Mutations in a minibinder against an HNH nuclease domain-containing protein

Our target is an HNH nuclease domain-containing protein, or possibly one domain of it: MIGRPKWGGQVAKTLTSLTLATYGRVCHLCGRPGASTADHVIPRSRGGRDALDNLRPAHLSCNQSRGDMTLDEWFASHPLPSVVDLAPSRDW

We start from this 84-residue minibinder: SLKALANSFQSQLKAKVKEFEAASPFDLDGALAATNRLGEDFLDAVEDRKDEGGKYSDEVDAAIKENGDILLEVIAGLKRKANQ

Folding the sequences together gives this model.
């Protein structure tokens, strides 16, 4: 039985470009701009599809650090900053 | 053939773009969803034609890149129209 190809090559490059063009460049894992990769919302190892409804922008480093964690697991150990936490240092 | 798949995809894409450009008000989210669905259908069809790592894998990759670039241009154009 033929399984799905590994994530890579020209398909992954094209889907990554489409993800960034569609959703922008704010990383869905840390909330900061500068995303350059597509991250699977449901990881491939957990049955996630290579489809734009299952792809979101992410930094490479965030994507690699997440691995195959669920988003619940990821955010439990990497909570997004609140709007208040992001706002108080306006003099940065 | 790979060429026939690309021609069918591009024809369907042109038709969908005309539909969305004629709509009032312009629905960017709907246009992007339909565009991306056509792109995913094309990628799925092309993946079925991969010659399991044979001599045709470069041709398949070129078709994916060429038609992916067309999709990116269409997405950019749709976003520009939404800003008009």
């Amino acid at each position: 039985m033929i399984g799905r190809p590994k994530w890579g090559g020209q398909v992954a490059k094209t889907l990554t470009s489409l993800t960034l063009a569609t959703y922008g460049r704010v990383c869905h894992l840390c909330g900061r701009p500068g995303a350059s990769t597509a991250d699977h919302v449901i990881p491939r190892s957990r049955g996630g599809r290579d489809a734009l409804d299952n792809l979101r922008p992410a930094h490479l480093s965030c994507n690699q650090s997440r691995g195959d964690m669920t988003l619940d697991e990821w955010f439990a150990s990497h909570p997004l900053p609140s709007v208040v936490d992001l706002a108080p240092s306006r003099d940065w | 053939s790979l060429k026939a798949l690309a021609n069918s995809f591009q024809s369907q894409l042109k038709a969908k773009v005309k539909e969305f450009e004629a709509a009032s008000p312009f629905d960017l989210d709907g246009a992007l969803a339909a565009t991306n669905r056509l792109g995913e259908d094309f990628l799925d069809a092309v993946e079925d034609r991969k010659d399991e790592g044979g001599k045709y894998s470069d041709e398949v990759d070129a078709a994916i890149k060429e038609n992916g670039d067309i999709l990116l241009e269409v997405i950019a154009g749709l976003k520009r129209k939404a800003n008009q």

Every structure and every change in binding described here is a computed prediction; none has been measured.

1. We begin with Glu40Leu/Lys79Leu, and predicted affinity decreases sharply relative to the parent, our best design so far. In the parent, binder Glu40 and Lys79 hydrogen-bond to the target backbone at Leu52 and Ala21, respectively. Leucine side chains cannot do that, but the variant has no reliable modelled placement, and we cannot separate the two mutations.

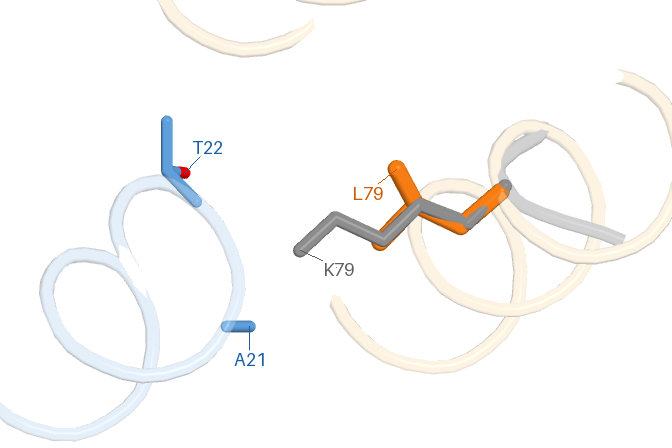
Lys79Leu is overlaid on the parent's pose near target Ala21 and Thr22, with the old side chain gray, the new one orange and target residues blue. Each close-up shows one of several predicted models, with close polar atoms joined by dashes; some don't hold up in repeat predictions, and the text doesn't count them.

2. With Asp61Asn/Leu72Thr, predicted affinity increases, and this variant becomes the parent. Both positions lie on binder helix 3. Residue 61 loses its charge but stays against target Gln10, while the smaller Thr72 only grazes target Ser17 and Leu18, where leucine rested. These contacts offer no clear explanation, and either mutation could be responsible.

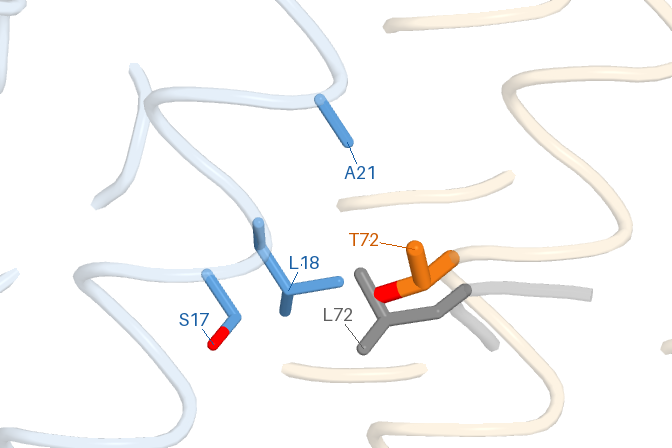
Leu72Thr is shown with target Ser17, Leu18 and Ala21.

3. Asn36Met/Ile75Leu brings a large decrease in predicted affinity. In the parent, Asn36 on helix 2 hydrogen-bonds to target Thr22, and Ile75 on helix 3 sits against target Ala21. The variant's position on the target is uncertain; losing the amide, changing the side chain's branching, or both may be at fault.

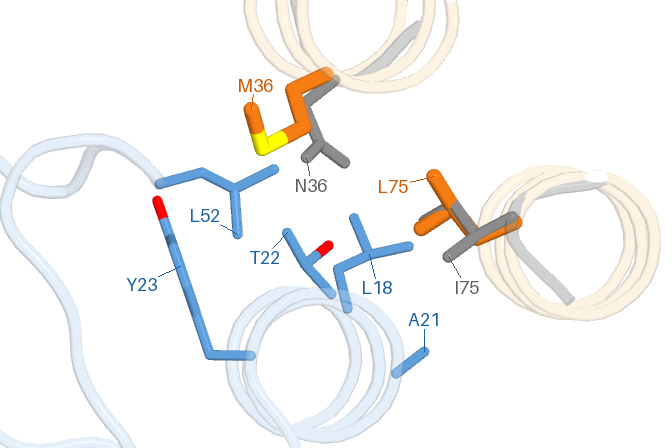
Asn36Met/Ile75Leu appears with target Leu18, Ala21, Thr22, Tyr23 and Leu52.

4. Next is Leu43Arg, and predicted affinity decreases steeply. Leu43, on binder helix 2, lies against target Val11 and Leu15. No dependable complex emerges with arginine, plausibly because a long, charged side chain is poorly suited to that nonpolar patch.

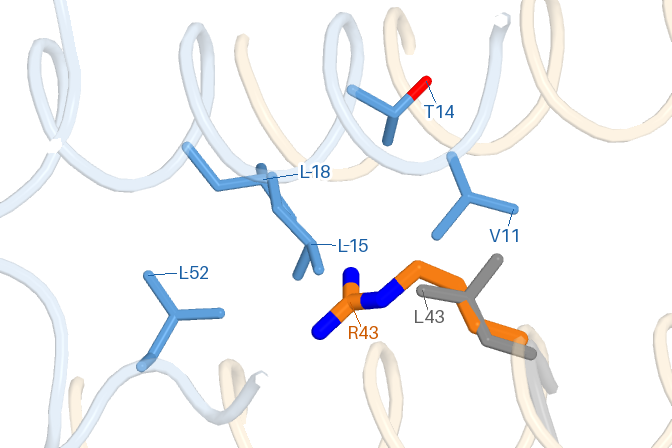
Leu43Arg is laid onto the parent's pose by target Val11, Thr14, Leu15 and Leu18.

5. For Lys79Phe, predicted affinity decreases greatly. The parent's lysine, on helix 3, hydrogen-bonds to the backbone of target Ala21 and Thr22. A phenylalanine ring has no donor to offer there, which may be why the variant cannot be placed with confidence.

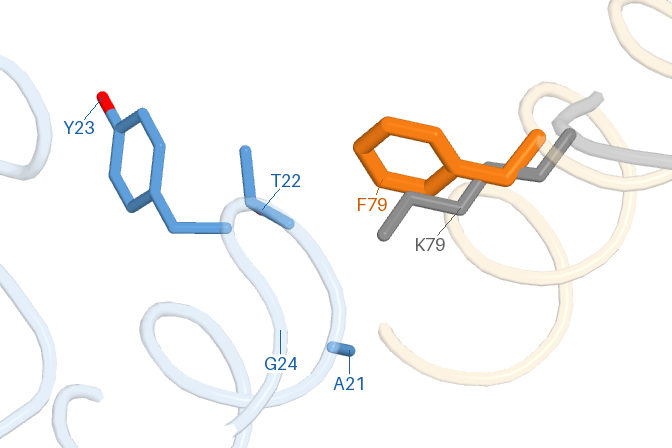
Lys79Phe is overlaid on the parent's pose beside target Ala21 through Gly24.

6. Lys65Gln, also on helix 3, decreases predicted affinity by a wide margin. Both lysine and glutamine lean on target Gln10. The binder gives up a positive charge, but the contacts do not explain the result.

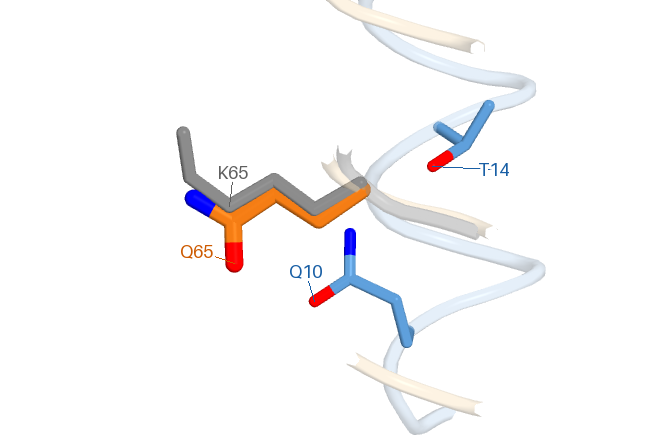
Lys65Gln is drawn with target Gln10 and Thr14.

7. When we turn to Gly30Ala/Glu40Asn, both on helix 2, predicted affinity decreases. Binder residue 30 makes no lasting target contact in either form. Asn40 keeps the hydrogen bond to the backbone of target Leu52 but no longer nestles against that residue. Its shorter reach may matter, although Ala30 comes with it and contacts shift elsewhere too.

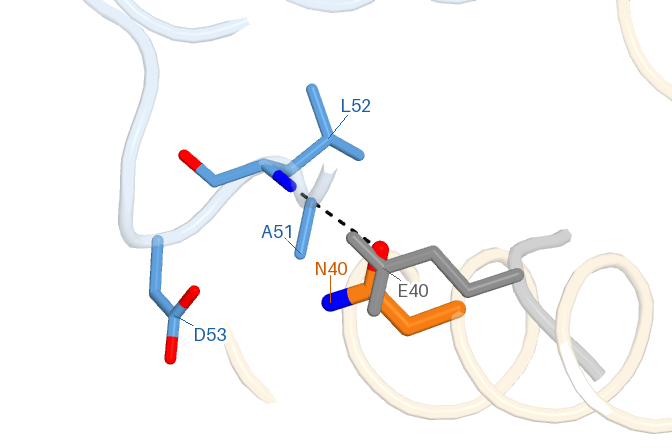
Glu40Asn appears beside target Ala51, Leu52 and Asp53.

8. Glu40Leu/Asn61Ser gives a sharp decrease in predicted affinity. Binder Ser61 still meets target Gln10, whereas Leu40 touches target Ala51 but loses both the packing and the hydrogen bond at target Leu52. That loss is a plausible cause, though the serine may contribute.

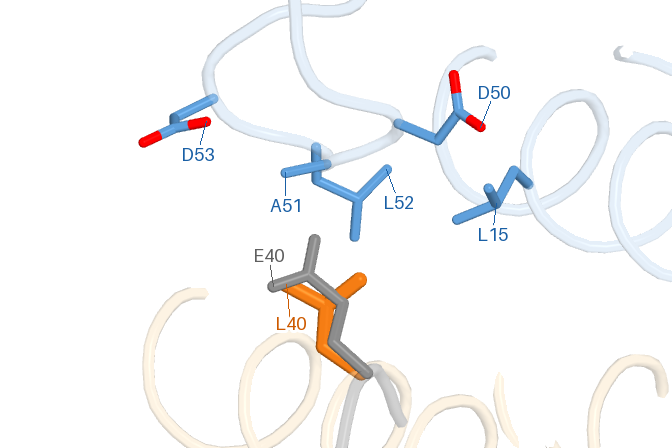
Glu40Leu is shown with target Leu15 and Asp50 through Asp53.

9. With Gly39Phe, predicted affinity increases, and we carry the mutation forward in a new parent. Glycine, with no side chain, makes no steady target contact from this spot on helix 2. The phenylalanine ring reaches target Thr14, Leu15 and Leu18, probably burying a largely nonpolar stretch of helix that glycine leaves poorly covered.

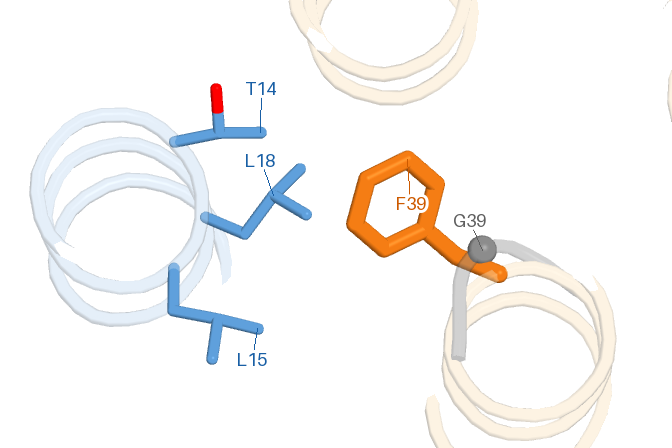
Gly39Phe is drawn with target Thr14, Leu15 and Leu18.

10. Now take Asn61His: predicted affinity decreases strongly. Histidine rests on target Gln10 just as asparagine does, so the contacts leave this unexplained. The bulkier ring may simply fit less comfortably.

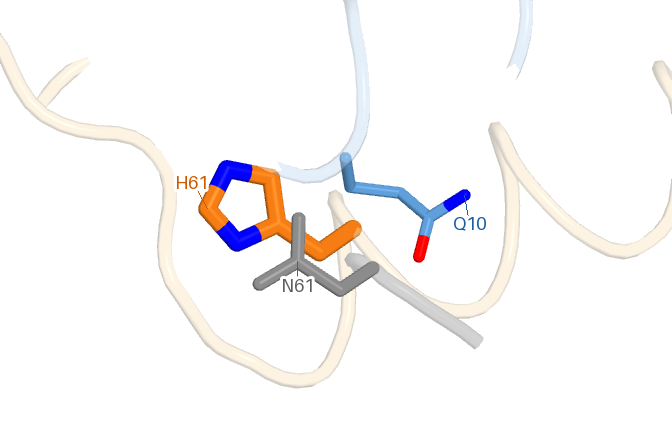
Asn61His appears next to target Gln10.

11. Phe39Val/Glu47Gly decreases predicted affinity. Binder Val39 retains target Leu18 but cannot reach Thr14 or Leu15, and binder Tyr56 loses contact with target Val11. Glu47, further along helix 2, only brushes target Pro5, but glycine there could loosen the helix. Reduced coverage at position 39 is a likely cost, though it is not isolated here.

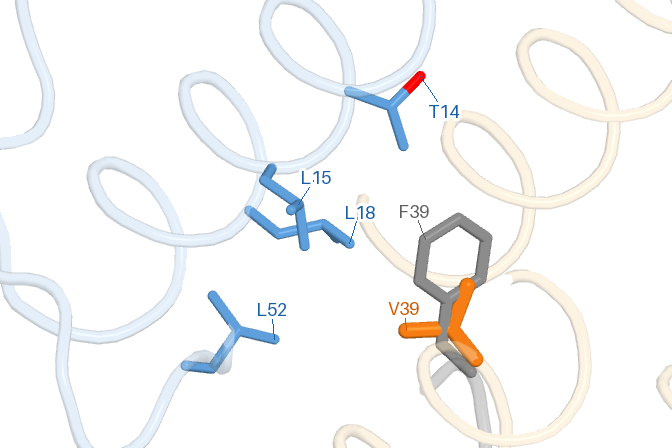
Phe39Val is shown with target Thr14, Leu15, Leu18 and Leu52.

12. For Asn36Leu/Leu71Phe, the decrease in predicted affinity is large. Binder Leu36 stays against target Leu52 but gives up the hydrogen bond to target Thr22. On helix 3, Phe71 still meets target Leu18, while elsewhere binder Leu43 loses target Val11. The missing hydrogen bond and the added bulk are both candidates.

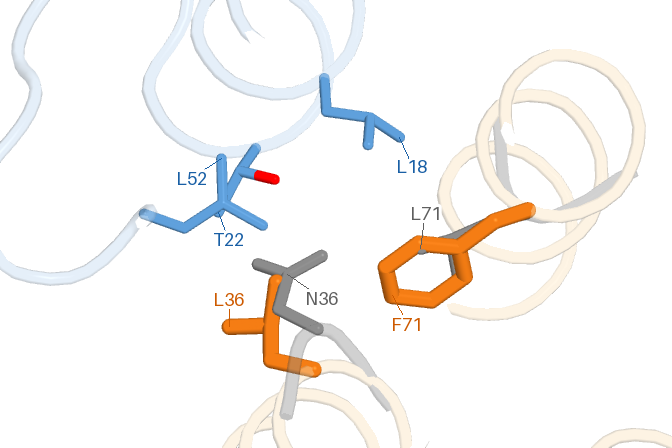
Asn36Leu/Leu71Phe is drawn with target Leu18, Thr22 and Leu52.

13. Next comes Glu40Met, which increases predicted affinity and joins the parent. Glutamate's hydrogen bond to the backbone of target Leu52 disappears, but methionine lies against both Ala51 and Leu52 in that loop. A long, flexible, nonpolar chain may suit this surface while avoiding the cost of partly burying a charge.

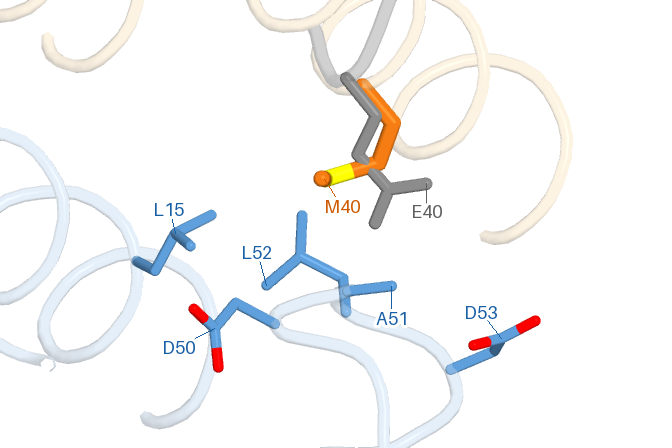
Glu40Met appears with target Leu15 and Asp50 through Asp53.

14. With Ile64Lys, predicted affinity decreases drastically. The parent's isoleucine, on helix 3, fits against target Gln10 and Thr14, and the variant yields no trustworthy binding arrangement. Although those neighbours are polar, their carbon atoms may favor a compact hydrophobic partner over a charged one.

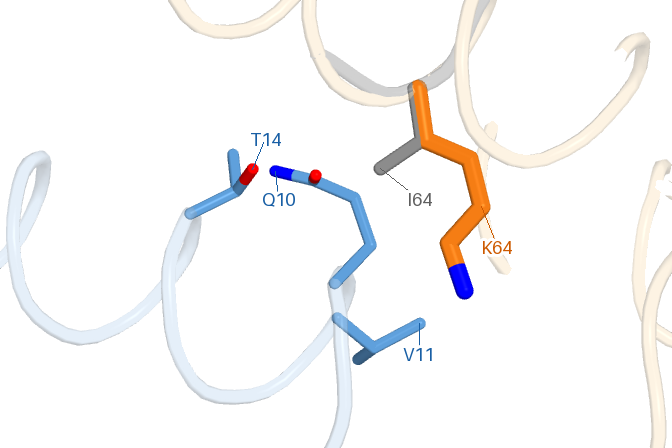
Ile64Lys is laid onto the parent's pose near target Gln10, Val11 and Thr14.

15. Asn61His returns on the current parent, and predicted affinity decreases. Contact with target Gln10 again persists and gives us no explanation. Still, the same direction in two parents supports a preference for asparagine over histidine.

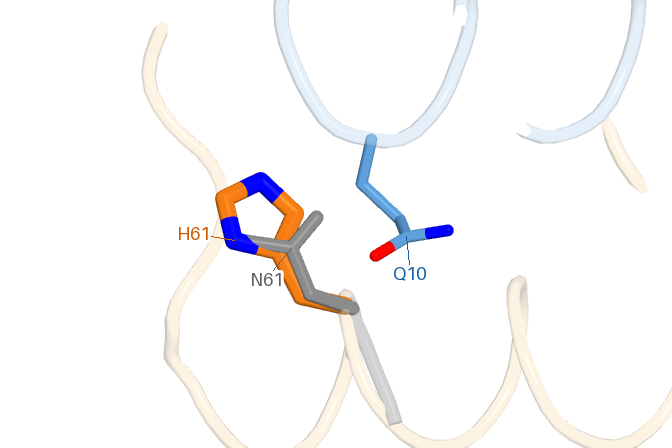
Asn61His is shown beside target Gln10.

16. Lys65Gly leaves predicted affinity essentially unchanged, and the parent keeps its lysine. Glycine only skims target Gln10 and Thr14, so lysine's contact with Gln10 seems dispensable. Since glycine also removes the charge, charge loss alone is unlikely to explain the earlier glutamine result.

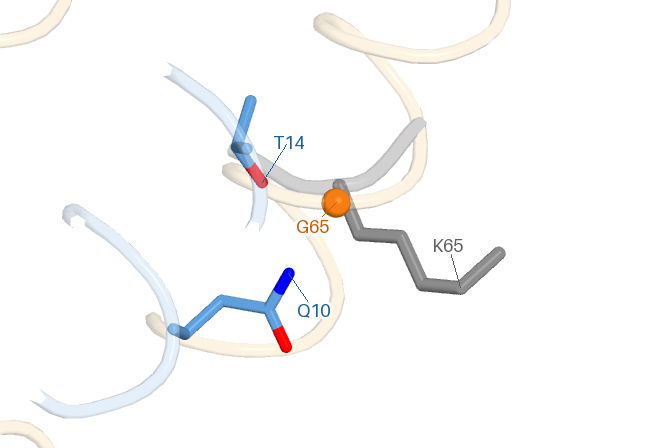
Lys65Gly is drawn with target Gln10 and Thr14.

17. With Met40Asn, predicted affinity decreases. Asparagine restores the hydrogen bond to the backbone of target Leu52, and binder Asp44 gains a salt bridge to target Arg49, but methionine's packing against Leu52 is gone. Here nonpolar contact appears to be worth more than the added polar interactions.

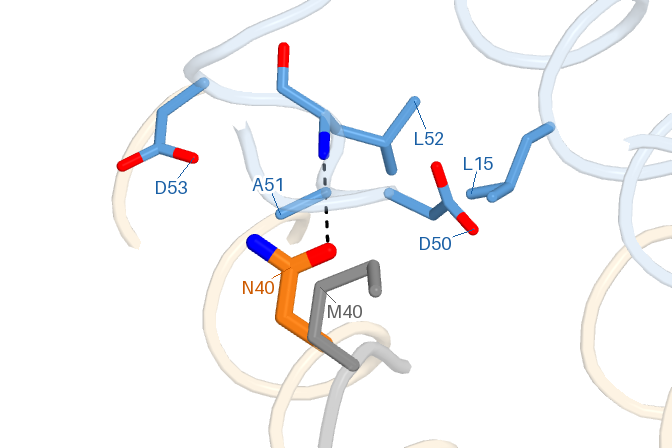
Met40Asn is shown with target Leu15 and Asp50 through Asp53.

18. For Lys79Tyr, predicted affinity stays about level, so the parent stands. Tyrosine hydrogen-bonds to the backbone of target Thr22, though no longer to Ala21. Its hydroxyl may supply the donor that phenylalanine lacks, bearing in mind that the two rings are tested in different parents.

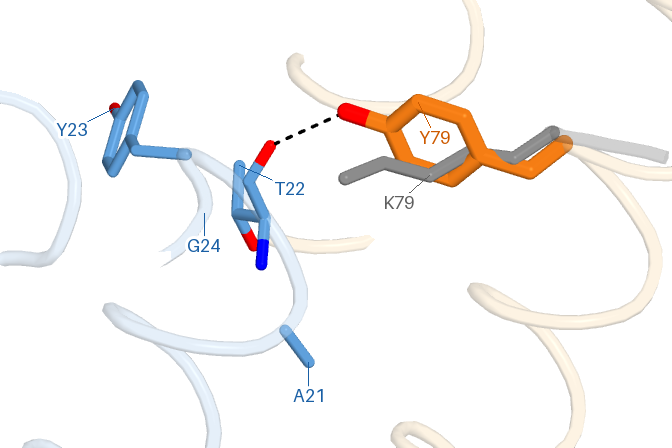
Lys79Tyr appears beside target Ala21 through Gly24.

19. Leu32Asn/Phe39Thr, on helix 2, sharply decreases predicted affinity. Binder residue 32 loses its contact with target Thr22, and Thr39 scarcely reaches target Leu18. Binder Asn36 also loses its hydrogen bond to target Thr22, and Met40 its contact with target Leu52. Despite new contacts elsewhere, removing both hydrophobic side chains seems to unsettle this helix's fit.

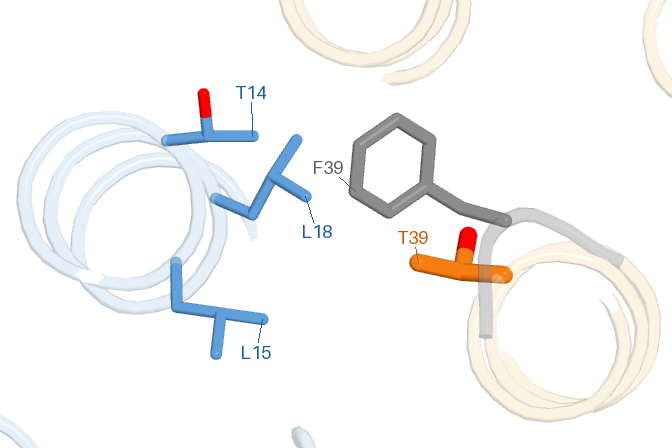
Phe39Thr is drawn with target Thr14, Leu15 and Leu18.

The best design overall is variant 13, carrying Gly39Phe/Glu40Met/Asp61Asn/Leu72Thr, with a confidently modelled interface and far higher predicted affinity than the start. Its sequence is: SLKALANSFQSQLKAKVKEFEAASPFDLDGALAATNRLFMDFLDAVEDRKDEGGKYSDEVNAAIKENGDILTEVIAGLKRKANQ

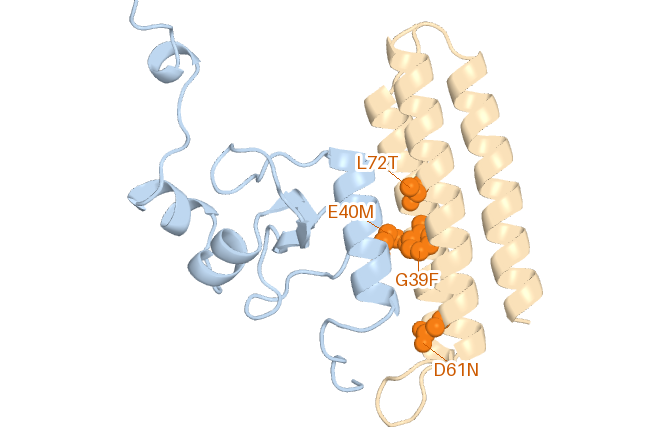
The final complex shows the target in pale blue and the binder in pale orange, with side chains that differ from the start as orange spheres.

So what does this target want? On binder helix 2, the predictions favor hydrophobic side chains with enough reach: Phe39 across target Thr14, Leu15 and Leu18, Met40 against target Ala51 and Leu52, and Leu43 on target Leu15. On helix 3, they favor nonpolar Ile64 against target Gln10 and Thr14. Binder Leu32, Leu71 and Ile75 extend this surface, although none is tested alone.

Around that core, the predictions favor a hydrogen-bond donor at binder position 79, lysine or tyrosine, facing the target backbone at Thr22. Paired mutations also point toward keeping binder Asn36 for its bond to Thr22, and Asn61 is preferred to histidine beside target Gln10.

Finally, the predictions argue against a positive charge at binder position 43 or 64, a small residue at 39, asparagine at 40, phenylalanine at 79 and, for reasons the contacts do not reveal, glutamine at 65.